Edits to a nanobody directed at the toxin RelE

The target was the addiction module toxin RelE from Bifidobacterium eulemuris.

Target sequence: MVEVRFTPEFSADLARLSRWRVDYAREVRDVVADFLATDGCVPDSYGPHVLNKPGGCYNGCVEFHMGDDDVLVLYWRGRGFVRMVRICSHAELSACRFGVEWPRGDSANK

Starting nanobody, numbered sequentially along the chain: QVQLQESGGGLVQPGGSLRLSCAASGTISIIDLMGWYRQAPGKERELVASISSGGKANYAESVEGRFTISRDNVKNTLYLQMNSLKPEDTAMYYCRDIFRDSWGQGTQVTVSS

This is the structural model for those sequences.
């Protein structure tokens, strides 16, 4: 059994994701409940890898993604626990800047 | 908001059994991950068992084989069957909606010879 812990930032991110795409927010909760809470890791199909970009925020976290849409989930792997850290877009992660609402890729065209 | 109410605690002799219940109210959504925690006096609160909405259960090593977590998704009710109780199981037991970080007020379990 792996204890799951949440940051306030993750909880806010999950809420903003749910306001944009409730199906993605549900999938995140399912992955946490069925894989992270049991194994402390996610299936390879989610593309998990450790962040280690020079100058990057959240280095040391594991990042995985939802399908083809720009939804990244970050967690920290501890001893006997995981800490859910963030849900964000690639642009937000690269800028280390996170908004109140989910960023829309298509809104950049307006 | 989810409100959680535990029941079923009490005084029991070593080797006895108790069944805890946790009723959830205040929301109509399914609770994706629920857990039972316990806190003995002077100790940190610890997770003893969790269960997903799909029924996948996980247990702390200290209670595995003795405790069984279950849920009724229609009633939004979480259960903990506690068998072969030991004095070290004495604690306040709390249910939690893990994603919402909502806690019940707890039910006391005392295992005493």
């Amino acid at each position: 059994m792996v204890e799951v812990r949440f940051t306030p930032e993750f909880s806010a991110d999950l809420a903003r994701l749910s306001r944009w795409r409730v199906d993605y927010a549900r999938e995140v909760r399912d992955v946490v409940a069925d894989f992270l809470a049991t194994d402390g890791c996610v299936p390879d199909s989610y593309g998990p890898h450790v962040l280690n970009k020079p100058g990057g925020c959240y280095n040391g976290c594991v990042e995985f993604h939802m399908g083809d849409d720009d939804v990244l989930v970050l967690y920290w792997r501890g001893r006997g626990f995981v800490r859910m850290v963030r849900i964000c877009s690639h642009a937000e992660l690269s800028a280390c800047r996170f908004g109140v609402e989910w960023p829309r890729g298509d809104s950049a065209n307006k | 908001q989810v409100q959680l109410q535990e029941s079923g605690g009490g005084l029991v002799q070593p080797g006895g059994s108790l069944r805890l219940s946790c009723a959830a109210s205040g929301t109509i959504s399914i609770i994706d991950l629920m857990g039972w925690y316990r806190q003995a006096p002077g100790k940190e609160r610890e997770l003893v068992a969790s269960i997903s909405s799909g029924g996948k259960a996980n247990y702390a090593e200290s209670v595995e084989g003795r405790f069984t977590i279950s849920r009724d998704n229609v009633k939004n009710t979480l259960y903990l069957q506690m068998n072969s109780l030991k004095p070290e199981d004495t604690a306040m037991y709390y249910c939690r909606d893990i994603f919402r970080d909502s806690w019940g007020q707890g039910t006391q379990v005392t295992v005493s010879s």

All structures and outcomes below were predicted computationally, and none was tested by experiment.

1. The first mutant carried methionine in place of binder Ile98, a CDR3 residue that lay against target Phe6. The edit appeared to impair predicted binding severely relative to the parent, the best design so far. No reliable pose emerged, but a compact, branched side chain may suit Phe6 better than a flexible one.

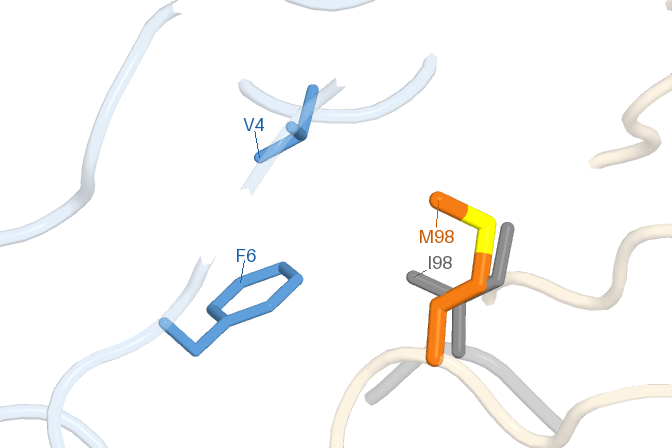
Methionine in place of Ile98 near target Val4 and Phe6, with the old side chain gray, the new one orange and target residues blue. Here and below, any dashes link polar atoms that lie close in one sampled model; the text counts only contacts that most of the models share.

2. Methionine in place of Ile98 was combined with tyrosine in place of CDR2 Lys56, which contacted target Asp34 and Thr38 and hydrogen-bonded to the Asp34 backbone. With both edits, the binder ranked far below the parent in the predictions. Its placement was uncertain, and the methionine alone could explain the loss.

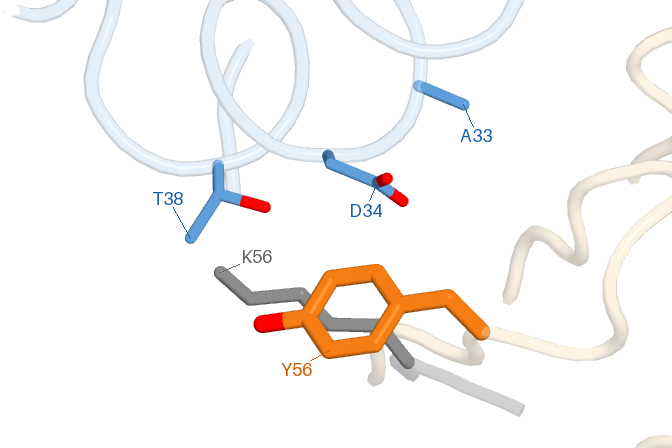
Tyrosine in place of Lys56, near target Ala33, Asp34 and Thr38.

3. CDR3 Phe99 nestled among target Phe6, Leu14, Arg29 and Val32. Once tyrosine was introduced in its place, the modelled interaction weakened sharply. No dependable structure resulted; the added hydroxyl was probably costly to bury in this largely hydrophobic patch.

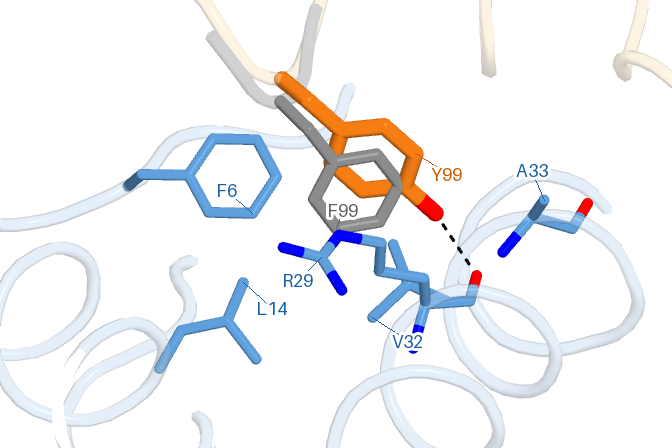
Tyrosine in place of Phe99, near target Phe6, Leu14, Arg29 and Val32.

4. This mutant had threonine in place of CDR2 Ser52, which hydrogen-bonded to target Asp34. Predicted binding deteriorated greatly, and the complex could not be modelled with confidence. Threonine keeps the hydroxyl, so its extra methyl group may have crowded the target helix.

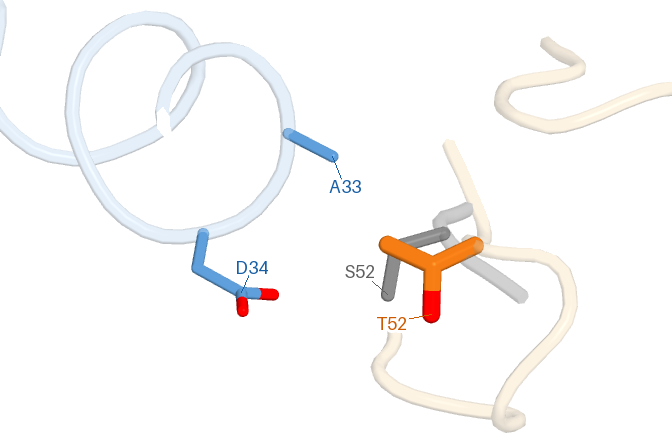
Threonine in place of Ser52, near target Ala33 and Asp34.

5. Isoleucine in place of Phe99, on the hydrophobic patch, accompanied threonine in place of CDR1 Asp32, which formed a salt bridge with target Arg29 and lay near target Asp30. Modelled engagement with the target faded badly, leaving no trustworthy pose. Loss of the ring, the charge or both could have been responsible.

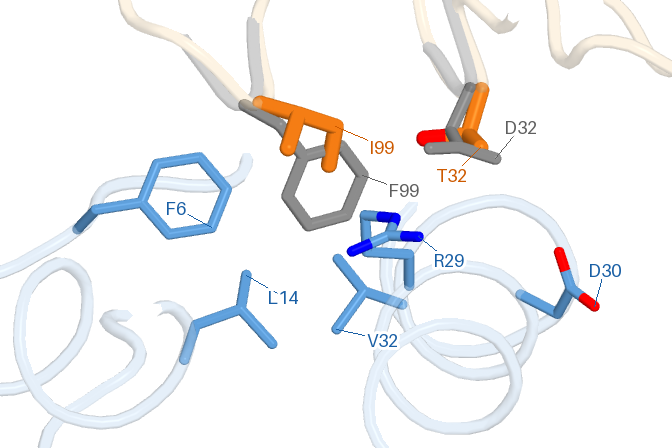
Isoleucine in place of Phe99 and threonine in place of Asp32, overlaid on the parent's pose near target Phe6, Leu14 and Arg29.

6. The edits were lysine in place of CDR1 Leu33, which rested on target Ala33, and methionine in place of Ser52, the partner of target Asp34. Computationally, the mutant bound far less favorably than the parent. Its pose was unresolved, but a charge at a nonpolar contact and a bulky substitute for serine were both plausible liabilities.

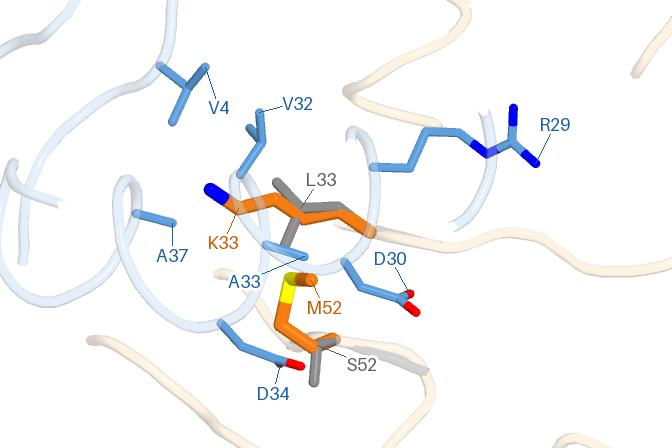
Lysine in place of Leu33 and methionine in place of Ser52, overlaid on the parent's pose near target Ala33 and Asp34.

7. Threonine in place of Asp32, the partner of target Arg29, was paired with methionine in place of Leu33, beside target Ala33. The pair appeared to impair predicted binding greatly, and no reliable pose was found. Losing the salt bridge may have mattered, although the threonine edit was not isolated.

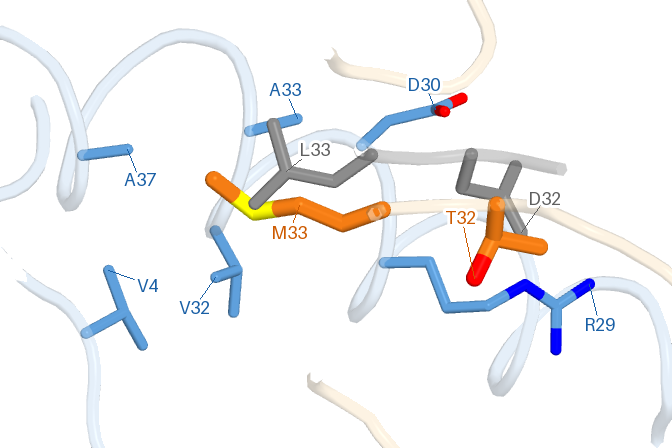
Methionine in place of Leu33 and threonine in place of Asp32, near target Arg29, Asp30 and Ala33.

8. CDR2 Ser50 only grazed target Met1. With methionine in its place, the binder ranked below the parent in predicted binding. The pose was uncertain, though the long side chain may have lacked room.

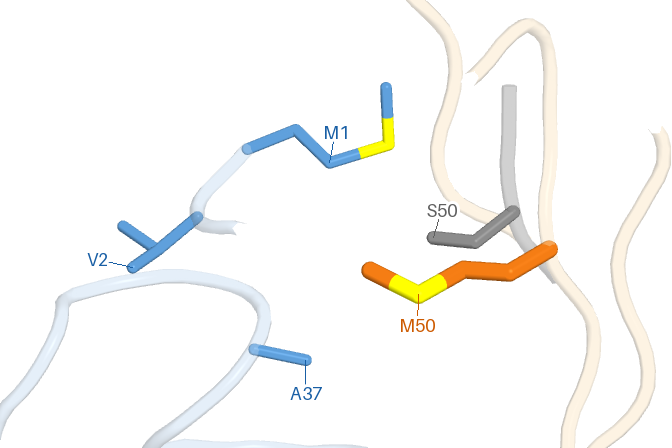
Methionine in place of Ser50, near target Met1, Val2 and Ala37.

9. Once isoleucine was introduced in place of Leu33, which lay on target Ala33, the computed interaction weakened drastically. No credible pose remained. As the residues are isomers, shape probably mattered, with branching next to the backbone perhaps fitting poorly.

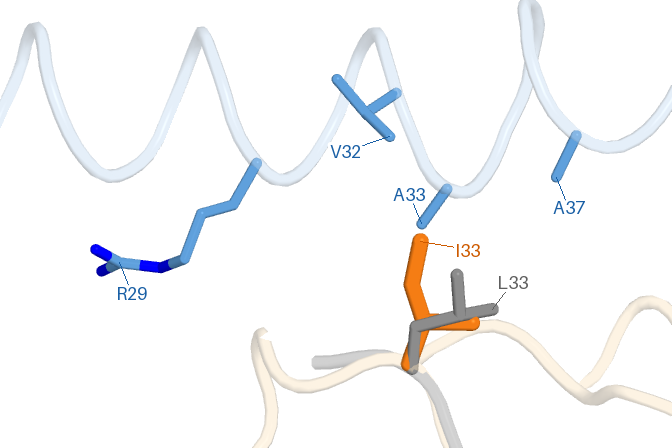
Isoleucine in place of Leu33, overlaid on the parent's pose near target Val32, Ala33 and Ala37.

10. This mutant carried aspartate in place of CDR2 Tyr59, which made only glancing contact with target Met1. Predicted binding improved greatly, and the mutant became the parent. Asp59 also just brushed Met1, while binder Leu33 gained contact with target Ala37. These small changes did not explain so large a gain.

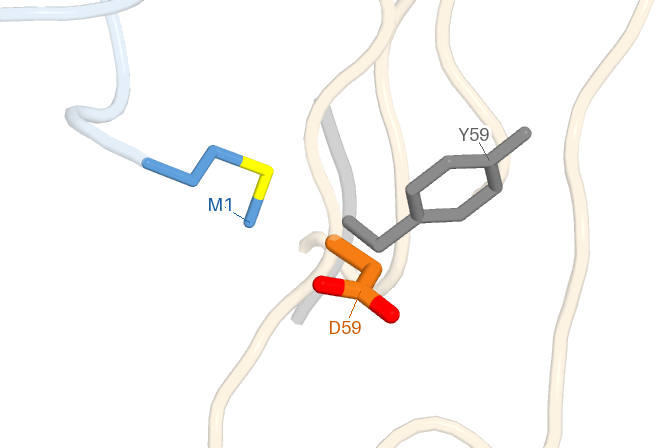
Aspartate in place of Tyr59, near target Met1.

11. Arginine in place of Asp59, at the edge of target Met1, was combined with isoleucine in place of CDR2 Asn58, which contacted target Met1 and Thr38 and hydrogen-bonded to the latter. Modelled engagement fell steeply, and no dependable pose was obtained. Undoing the aspartate edit or adding bulk near Thr38 could each have contributed.

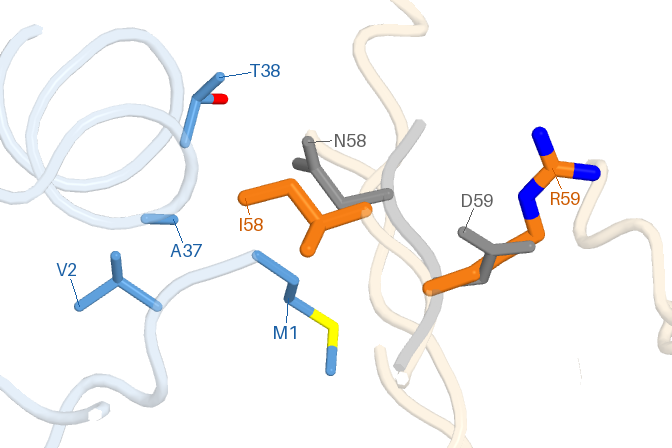
Isoleucine in place of Asn58 and arginine in place of Asp59, overlaid on the parent's pose near target Met1 and Thr38.

12. The sole edit was histidine in place of Asn58, between target Met1 and Thr38. Computationally, the mutant bound much less favorably than the parent. It could not be placed reliably, and the ring may have been too large for the site.

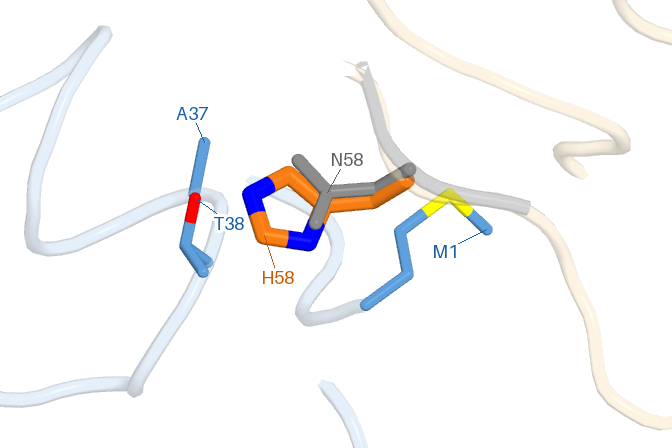
Histidine in place of Asn58, overlaid on the parent's pose near target Met1, Ala37 and Thr38.

13. Arginines were placed at CDR2 Ser53 and Gly54, neither of which had a consistent target contact. The edits appeared to improve predicted binding, and both were carried forward. Arg53 formed a salt bridge with target Asp30, despite lying near target Arg26, while Arg54 leaned on Asp30 and paired with target Asp34. Binder Asp32 lost its packing against Arg29, and Leu33 its contact with Ala37. Charge pairing with the acidic helix face probably outweighed these losses, though neither arginine was tested alone.

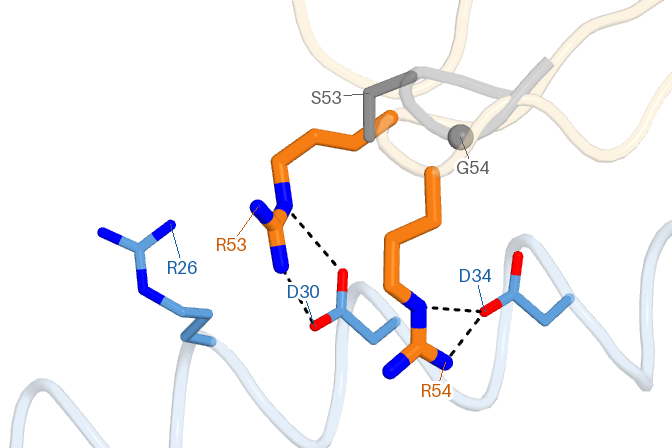
Arginines in place of Ser53 and Gly54, near target Arg26, Asp30 and Asp34.

14. Phenylalanine in place of Leu33, on target Ala33, accompanied asparagine in place of Ser50, which skimmed target Met1. With these edits, the binder ranked above the parent in the predictions and succeeded it. Phe33 covered both Ala33 and Ala37, whereas Asn50 only brushed Met1 and Ala37. A flat ring may suit the surface left by these small alanines, but the edits' contributions were not separated.

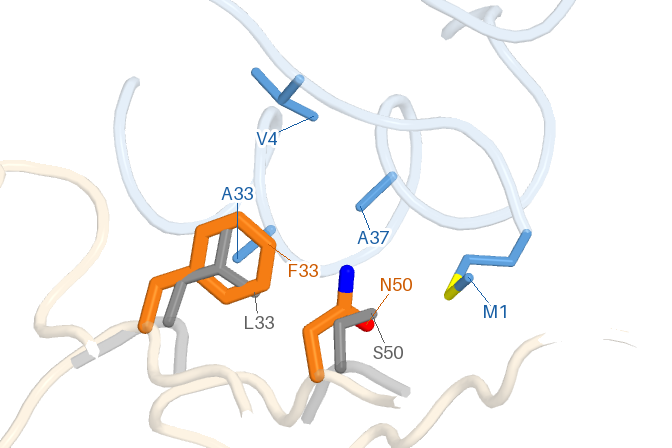
Phenylalanine in place of Leu33 and asparagine in place of Ser50, near target Met1, Ala33 and Ala37.

15. Lys56 lay against target Asp34 and Thr38, and Asn58 against Met1 and Thr38. Once isoleucine was introduced in place of Lys56 and glycine in place of Asn58, the predicted interaction persisted about unaltered, and the parent was kept. Ile56 retained only Asp34, Gly58 scarcely reached Met1, and binder Asn50 settled against Met1. The hydrogen bond from Asn58 to Thr38 thus seemed dispensable here, suggesting that bulk caused the earlier histidine loss.

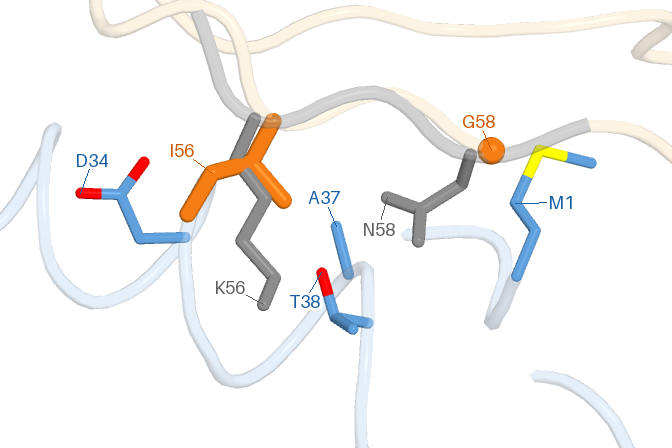
Isoleucine in place of Lys56 and glycine in place of Asn58, near target Met1, Asp34 and Thr38.

16. Proline in place of Ser52, which contacted target Ala33 and Asp34, was paired with leucine in place of Arg53, which contacted target Arg26 and Asp30. Predicted binding deteriorated sharply. Pro52 kept only Ala33, and Leu53 just grazed Arg26. Binder Asp32 gained a salt bridge with Arg26, but Arg54 and Lys56 stopped packing against Asp30 and Asp34, respectively. Losing polar bonds to both aspartates was the likely cause.

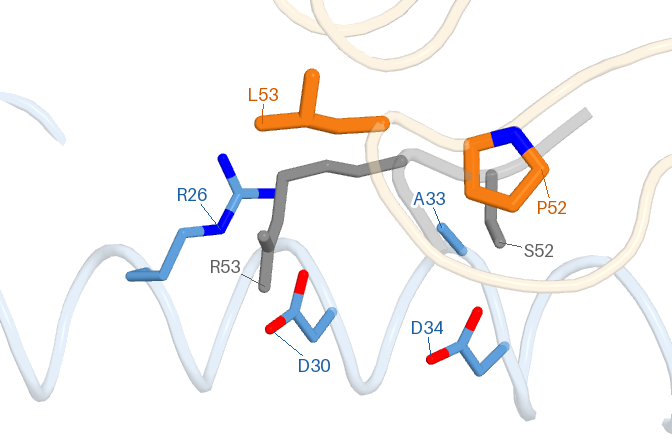
Proline in place of Ser52 and leucine in place of Arg53, near target Arg26, Asp30, Ala33 and Asp34.

17. This mutant had arginine in place of Ser52, beside target Ala33 and Asp34. Its modelled engagement dropped far below the parent's. Arg52 contacted Ala33 and formed salt bridges with Asp30 and Asp34, while binder Asn50 reached Met1 and Arg96 hydrogen-bonded to the target Val4 backbone. However, binder Asp32 lost its salt bridge with Arg29, suggesting that the large side chain shifted the interface.

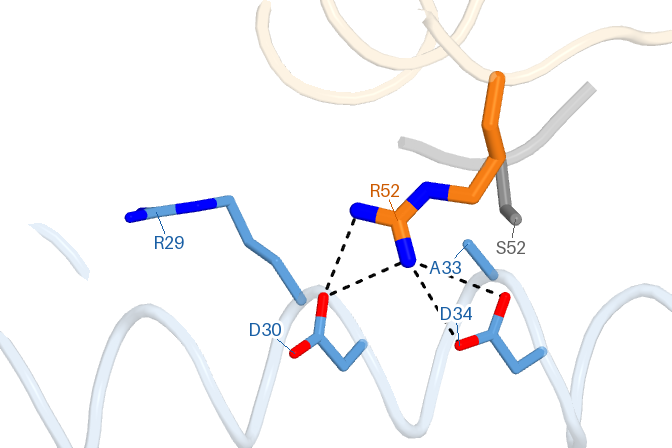
Arginine in place of Ser52, near target Arg29, Asp30, Ala33 and Asp34.

The best design was mutant 14, carrying Phe33, Asn50, Arg53, Arg54 and Asp59. It ranked far above the starting nanobody, with a confidently predicted interface.

Final sequence: QVQLQESGGGLVQPGGSLRLSCAASGTISIIDFMGWYRQAPGKERELVANISRRGKANDAESVEGRFTISRDNVKNTLYLQMNSLKPEDTAMYYCRDIFRDSWGQGTQVTVSS

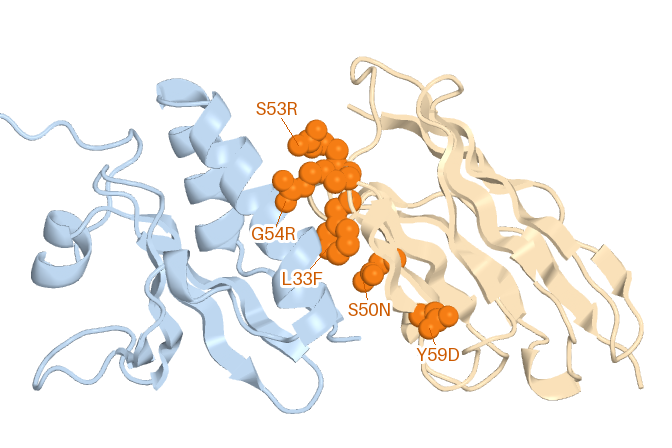
The final complex, with the target pale blue, the binder pale orange and side chains differing from the start as orange spheres.

The predictions favored hydrophobic binder residues over the target's nonpolar surfaces: Ile98 on Phe6, Phe99 against Phe6, Arg29 and Val32, and Phe33 across Ala33 and Ala37. Framework Leu47, against target Met1 and Glu3, was never varied. Along the charged helix, they favored binder Asp32 opposite target Arg29, arginines at 53 and 54 opposite Asp30 and Asp34, and a small serine at 52 bonded to Asp34. Aspartate at 59 was strongly preferred to tyrosine for unclear reasons, while positions 56 and 58 tolerated joint replacement by isoleucine and glycine.

The predictions disfavored methionine at 50 or 98, tyrosine at 99, isoleucine at 33, histidine at 58 and every replacement tried for Ser52, even one that added salt bridges.